The target is a CGGC domain-containing protein: MSKPIKIGIVICDRYRTCAGGKCLRAMRERAGAFSLYEGKEIELVGYTTCNGCPGGNVEYLGDEMVRNGVDVIHLATGLIVGYPPCPHIETFKSFLETRYGIKVVVGTHPIPEKYRLMHTKLGSWETPEWQPVLAASIADEATRKAYD

The starting design was a 72-residue minibinder: GERELLRRLKRIKRYLRRESYISRSVLRRIAEYLREALKDKSLSLETVLFAKVILYSIEAALKYPNYRFYRQ

Predicted structure:
């Protein structure tokens, strides 16, 4: 039996009051980006925020997650579906990957259908660079509605 | 150099977090300064991160009425 895959989660500080609700549910259900771990044991070893706009201590949180043996860092779906979406998603991903050589996945829980509709109406994700960002979390419609 | 840029980045971040109102012209001037600073390809990864998160936050604040700098 292999050791659990050690997961870190970074949420948007603007929405920290969520208390991890949908992220932790999605981990349990292997939903959204956590479908990568279907049939595998996982362990949450870090859960924190970016420490707020204009930008936080991302270099510090990476150090702590590495000390805890993190294998994969997830940038939470709240960054994708915020009002507006976080302008730092690619900057955080690129930094953490380059600095630590750690896999970074953009996404946790499925994108809630209500937020998909809202951001489509607002045009928040119009540019082509958003398509790979959305991929892990877009899920099917029934799943998105289940995460409303 | 890079040490002076880091000192300026810290001052800019403190300024953005503390002020209740910052005019669009001041935000544009800070953004222009940061775009120019980022042309220096010798900057450390951490300094580039710091400059980019400030720059992209300013750009978001100029673009989106609801985007606010976090105050502490």
């Amino acid at each position: 039996m292999s050791k659990p895959i050690k997961i870190g989660i970074v949420i948007c500080d603007r929405y920290r009051t969520c208390a991890g609700g949908k992220c932790l549910r999605a981990m349990r259900e292997r939903a959204g980006a956590f479908s990568l771990y279907e049939g595998k044991e996982i362990e949450l070893v870090g859960y924190t925020t970016c420490n707020g706009c204009p930008g936080g201590n991302v270099e510090y949180l990476g150090d702590e997650m590495v000390r805890n043996g993190v294998d994969v860092i997830h940038l939470a779906t709240g960054l994708i579906v915020g009002y507006p979406p976080c302008p730092h998603i690619e900057t955080f991903k690129s930094f953490l990957e380059t600095r630590y050589g750690i896999k970074v996945v953009v996404g946790t829980h499925p994108i809630p259908e209500k937020y998909r509709l809202m951001h489509t109406k607002l045009g928040s994700w119009e540019t082509p660079e958003w398509q790979p960002v959305l991929a892990a979390s877009i899920a099917d419609e029934a799943t998105r509605k289940a995460y409303d | 150099g890079e040490r002076e840029l880091l000192r300026r980045l810290k001052r800019i971040k403190r300024y953005l977090r503390r002020e209740s109102y910052i005019s669009r012209s001041v935000l544009r001037r800070i953004a222009e300064y940061l775009r120019e600073a980022l042309k220096d390809k010798s900057l450390s990864l951490e300094t580039v991160l710091f400059a980019k998160v400030i720059l992209y936050s300013i750009e978001a604040a100029l673009k989106y009425p609801n985007y606010r700098f976090y105050r502490q």

The site on the target combined a glycine-rich loop from N51 to E59, a helical face from H88 to R99, and flanking patches around P84 and R16. The binder laid helix 3 across the helical face and the target's P54, while helix 1 and the C-terminal loop formed hydrogen bonds with the glycine-rich loop's backbone. All structures and outcomes here come from computation, not from laboratory measurement.

Trial 1 changed Y to Q at position 56 and Y to G at position 70. Binder Y56 had only grazed target P87, H88 and T91, while Y70 had rested against G52 and C53. Predicted affinity increased, and this became the running best. Q56 hydrogen-bonded to target H88 and T91, and G70 kept the backbone hydrogen bond to C53. Glutamine's amide may suit those polar partners, though neither substitution was tested alone.

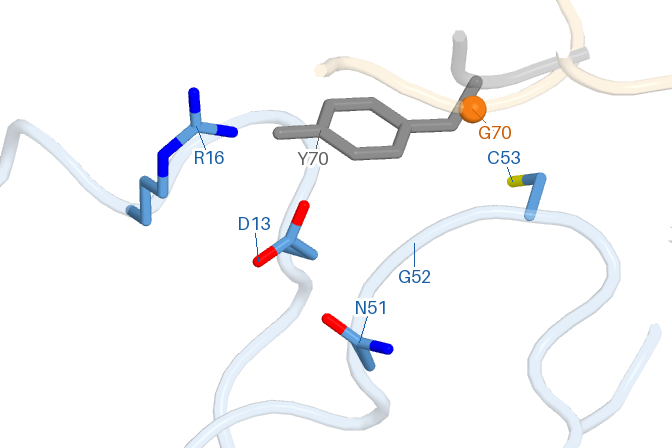
Y to G at position 70 near target G52 and C53, with the old side chain gray, the new residue orange and the target blue. The close-ups each come from a single predicted structure, whose polar contacts are dashed; the description keeps to bonds found in a majority of the models.

Trial 2 combined L to D at position 49 with R to Y at position 71. The leucine had touched target V58 and F95, and the arginine target R16. By the model, the variant was far less likely to bind. D49 hydrogen-bonded to target S94 but left V58, and Y71 met D13. Burying a carboxylate on a hydrophobic patch was probably costly, although losing the arginine may have contributed.

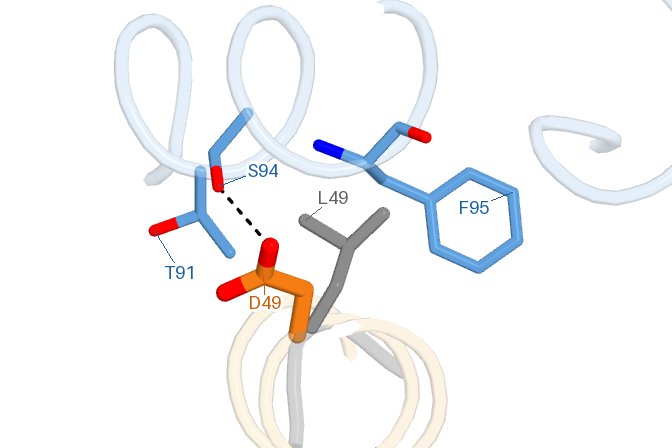
L to D at position 49 beside target T91, S94 and F95, with the old binder overlaid on the new pose.

In trial 3, Y to R at position 67 accompanied R to A at position 71. The tyrosine had lain against target C53, P84 and P87, and the arginine against R16. Predicted affinity decreased sharply. Neither new residue held a steady contact. Aromatic rings fit well against prolines, so losing Y67 plausibly mattered, but its share is unknown.

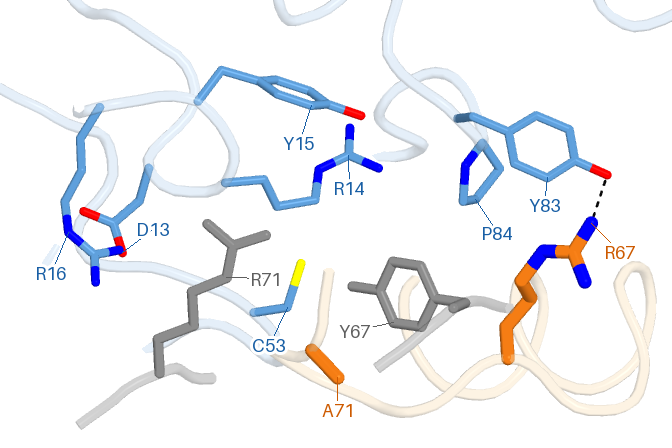
Y to R at position 67 and R to A at position 71, near target R16, C53 and P84.

Trial 4 substituted Y to L at position 64, where the ring had leaned on target P84. This was predicted to weaken binding. Leucine still reached P84, but perhaps matched the proline less well than a flat ring did.

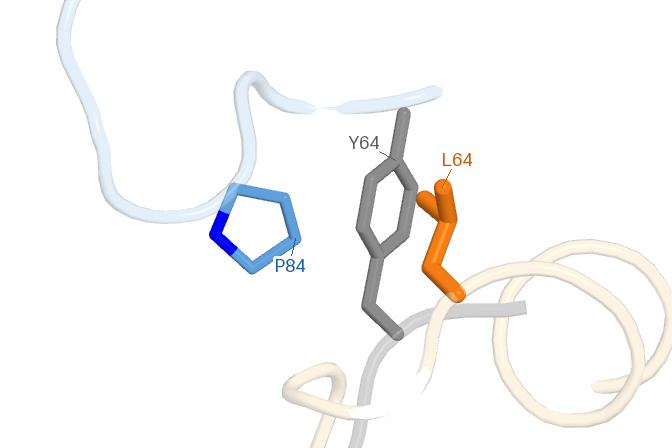
Y to L at position 64 beside target P84.

Trial 5 paired V to I at position 53 with F to Y at position 69. The valine had sat among target P54, H88 and F92, while the phenylalanine had brushed C53. The pair was inferior by the score. I53 added contact with target G55, and Y69 remained peripheral. Isoleucine may have crowded its niche, but either substitution could be responsible.

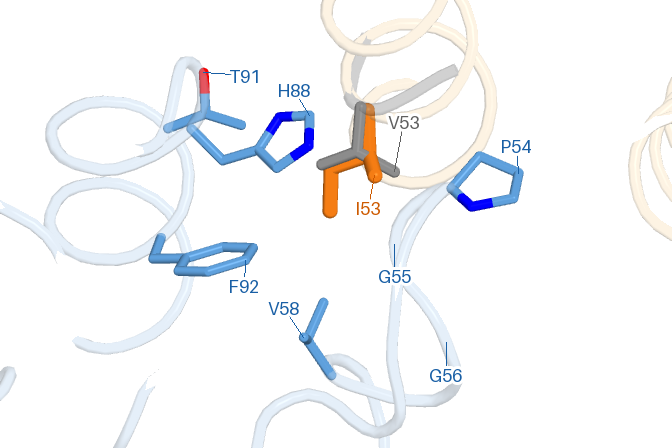
V to I at position 53 among target P54, G55, H88 and F92.

Trial 6 made S to F at position 57, whose serine had touched target P54 and hydrogen-bonded to H88. The variant was predicted to bind more weakly. Phenylalanine contacted target C53 and P54, which apparently did not repay the lost hydrogen bond and added bulk.

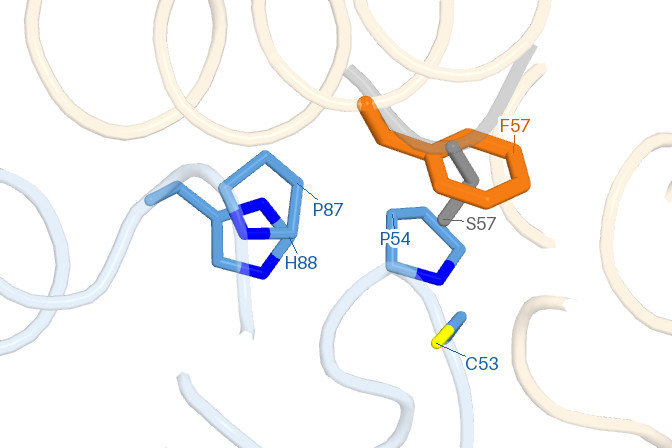
S to F at position 57 near target C53, P54 and H88.

Trial 7 returned to the tyrosine lying on target P84, with Y to D at position 64. Predicted binding was much weaker. Aspartate scarcely reached the proline, and binder N66 lost its hydrogen bond to the backbone of target Y83. Taken with the leucine variant, this suggests that a broad, largely nonpolar surface matters here.

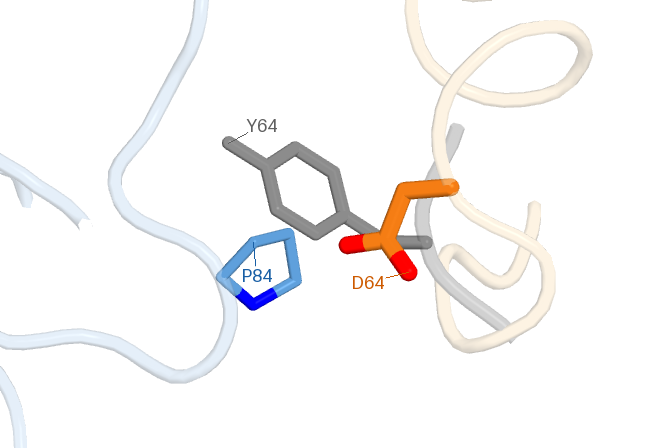
Y to D at position 64 beside target P84.

Trial 8 changed V to T at position 53, amid target P54, H88 and F92. The design was superior by the score and became the running best. Threonine kept those neighbors and added T91, while binder R71 gained contact with target N51. A hydroxyl on a valine-sized side chain may suit this partly polar niche, although no new hydrogen bond appeared there.

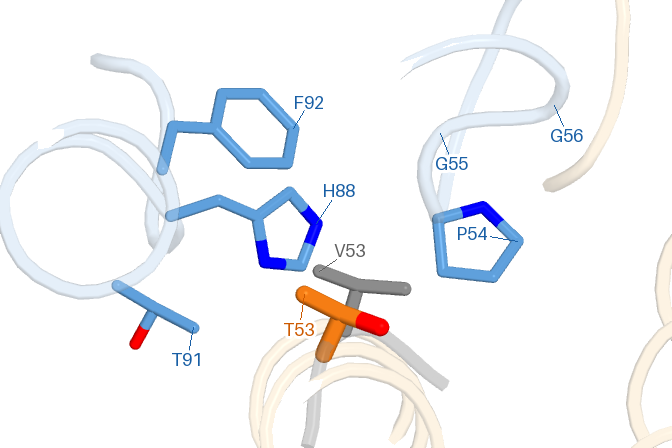
V to T at position 53 among target P54, H88, T91 and F92.

Trial 9 joined K to Q at position 13 with G to Y at position 70. The lysine had contacted target P54 and G55 and formed a salt bridge with E59; the glycine had bonded to C53's backbone. Predicted affinity decreased. Q13 hydrogen-bonded to the target's backbone at P54 and G55 but offered E59 no charge, and Y70 only skimmed C53. Either loss could explain the decline.

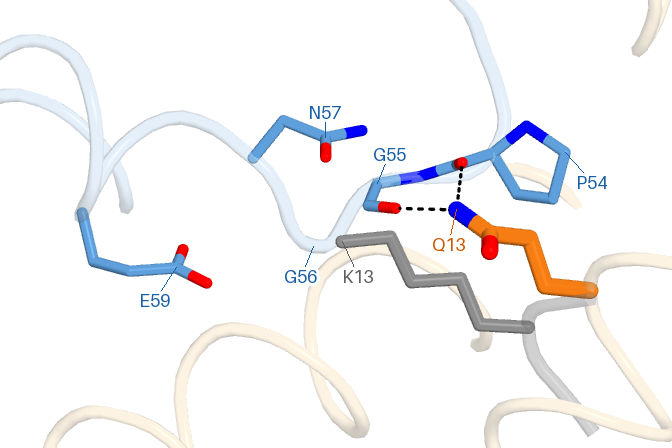
K to Q at position 13 near target P54, G55 and E59.

Trial 10 tested R to V at position 71. Though close to the like-charged target R16, the arginine had made a salt bridge with D13 and a hydrogen bond with N51. The model rated the variant less likely to bind. Valine made neither interaction, suggesting that they had outweighed the repulsion.

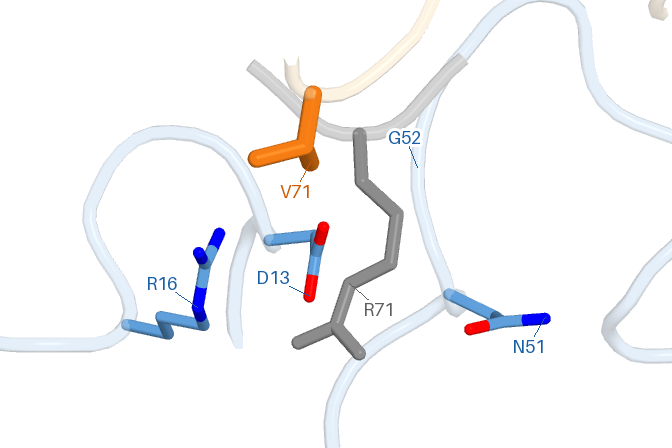
R to V at position 71 near target D13, R16 and N51.

In trial 11, G to W at position 70 replaced the glycine bonded to the backbone of target C53. The result was inferior by the score. Tryptophan lost that bond and found no lasting contact. Glycine's flexibility may help the binder's loop settle against the target.

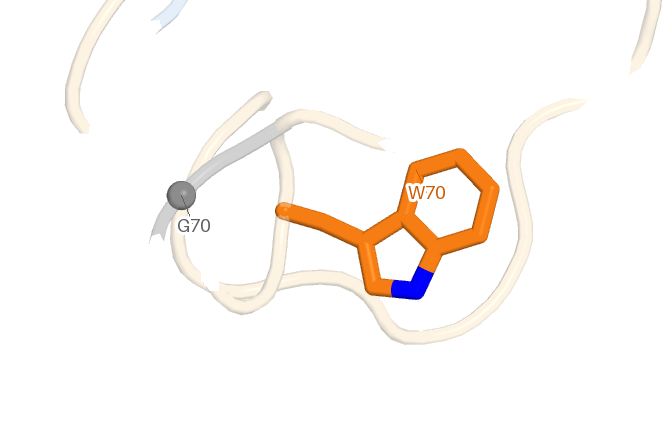
G to W at position 70, with the old binder overlaid on the new pose and no target residue close enough to draw.

Trial 12 made L to I at position 49, which had contacted target V58, E59 and F95. The substitution was predicted to weaken binding. Isoleucine kept these contacts and added T91, but binder K13 lost its salt bridge and R17 its hydrogen bonds to target N51 and G52. Branching nearer the backbone may have shifted the binder's seating.

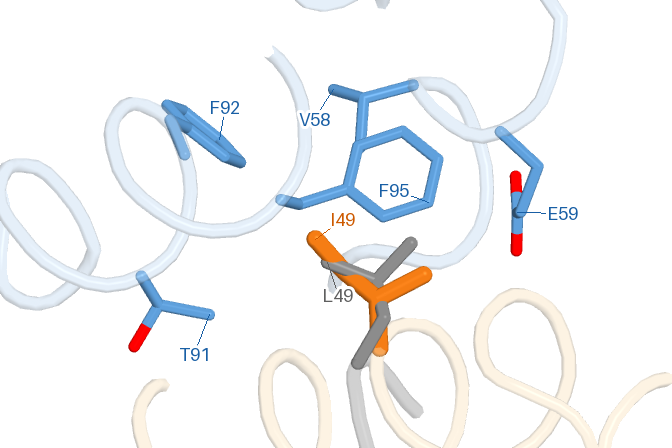
L to I at position 49 beside target V58, E59, T91 and F95.

Trial 13 introduced T to F at position 53, where threonine had nestled among target P54, H88, T91 and F92. Predicted affinity decreased. The ring reached target V58 and F95 but left P54, and binder L45 and K52 lost contacts. It was probably too large to fit without displacing helix 3.

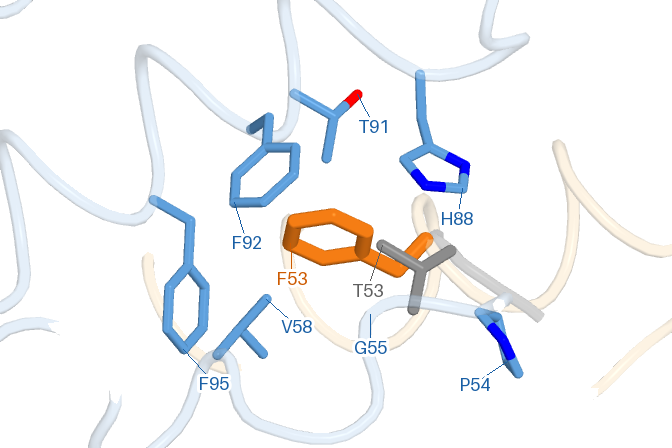
T to F at position 53 among target P54, V58, H88, F92 and F95.

Trial 14 combined L to F at position 49 with T to V at position 53. The leucine had touched target V58, E59 and F95, and the threonine the niche by H88. Predicted affinity was about unchanged, so the running best stood. F49 traded target E59 for T91 and F92, while V53 kept threonine's neighbors. Both seemed tolerated, although opposing effects could have cancelled.

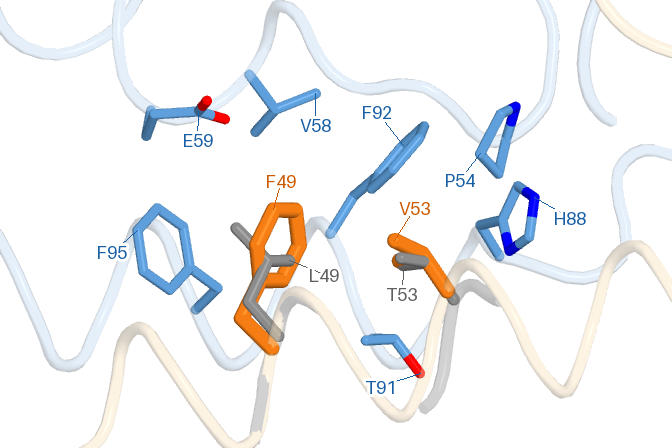
L to F at position 49 and T to V at position 53, near target V58, H88, F92 and F95.

Trial 15 changed F to R at position 50, which had rested against target E59. The variant was comparable by the score and was not kept. Arginine formed a salt bridge with target E59 and a hydrogen bond with Y60, but binder K13 lost its own bridge to E59. One ion pair may simply have replaced another.

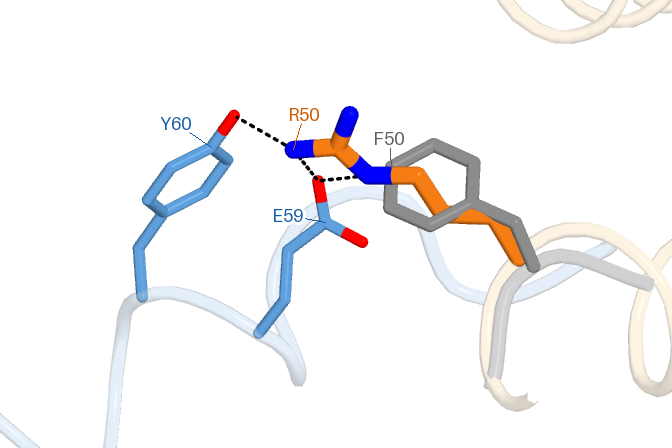
F to R at position 50 beside target E59 and Y60.

Trial 16 made S to T at position 57, the serine touching target P54 and bonded to H88. The design was predicted to bind more weakly. Threonine preserved both interactions, so local contacts do not explain the result. Its extra methyl may have nudged the binder, since contacts with target E59 and Y83 were lost elsewhere.

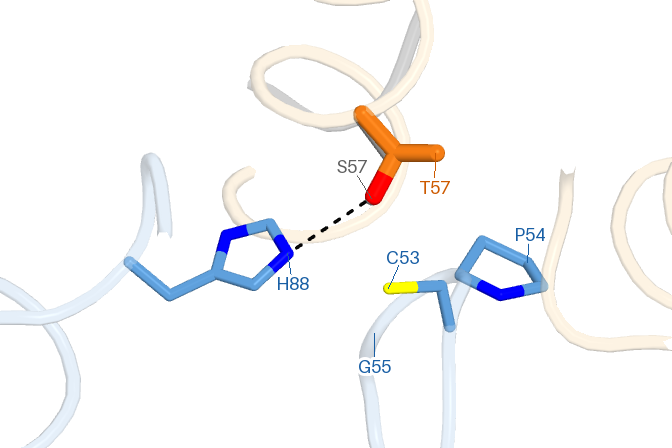
S to T at position 57 near target P54 and H88.

Trial 17 substituted L to A at position 34, a helix 2 residue with no steady hold on the target. The variant was predicted to bind more tightly and became the running best. Alanine made no steady contact either, though binder K13 gained one with target G56. The contacts offer no clear explanation; the binder's helices may have settled differently.

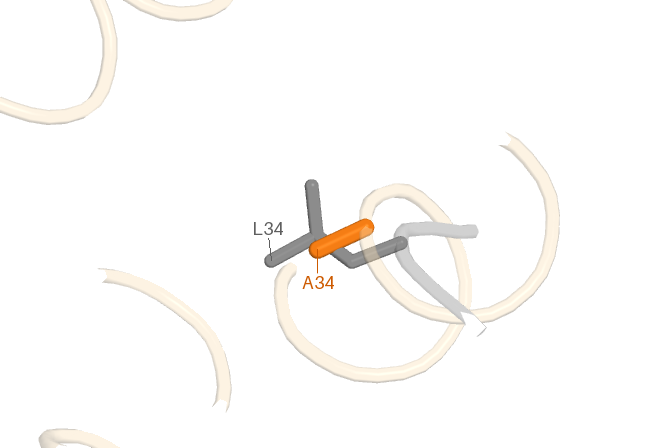
L to A at position 34, with no target residue close enough to draw.

Trial 18 tested T to V at position 53, where threonine now touched target P54, H88 and F92. By the model, binding was about equally likely, and threonine stayed. Valine met the same residues, suggesting that size mattered more than the hydroxyl and that threonine's earlier advantage depended on context.

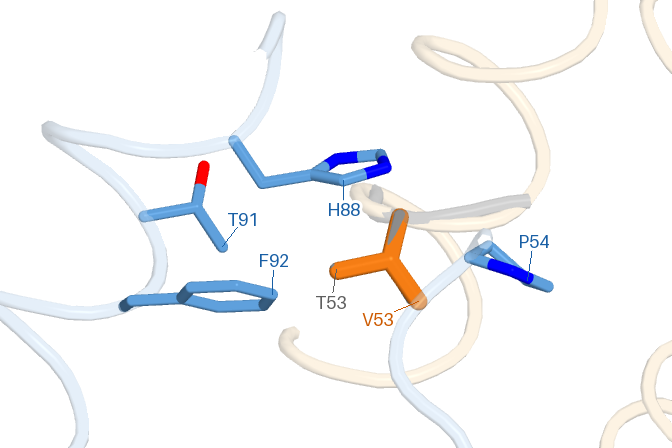
T to V at position 53 among target P54, H88, T91 and F92.

The overall best came from trial 17, carried A34, T53, Q56 and G70, and was predicted to bind far more tightly than the start: GERELLRRLKRIKRYLRRESYISRSVLRRIAEYAREALKDKSLSLETVLFAKTILQSIEAALKYPNYRFGRQ

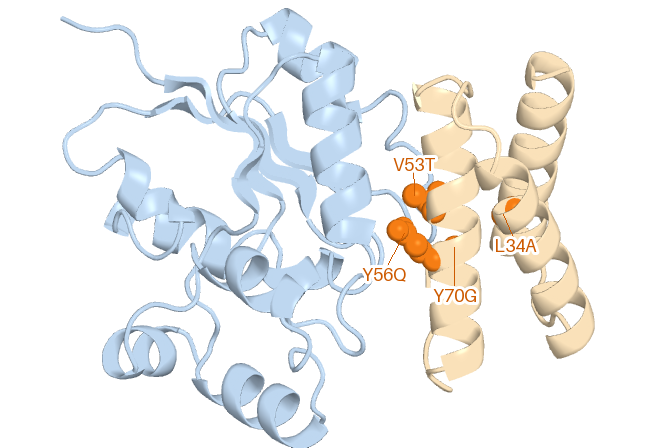
The final complex, with the target pale blue, the binder pale orange and side chains that differ from the start as orange spheres.

Against this target, the predictions favor a closely fitting helix 3. Binder L45 and L49 covered the hydrophobic patch around target F95, a compact threonine or valine suited position 53, and Q56 and the small S57 hydrogen-bonded to target H88. Around that center, they favor aromatic residues at binder positions 64 and 67 against the target's prolines, and positive charges at 13 and 71 facing target E59 and D13. Binder R17 and a flexible G70 engaged the backbone of the glycine-rich loop, and alanine was preferred at 34, away from the interface. The predictions argue against bulk at 53, 57 or 70, isoleucine at 49, and aspartate at 64 or probably 49. The evidence for positions 13, 56 and 67 is less direct, because each changed only alongside another substitution.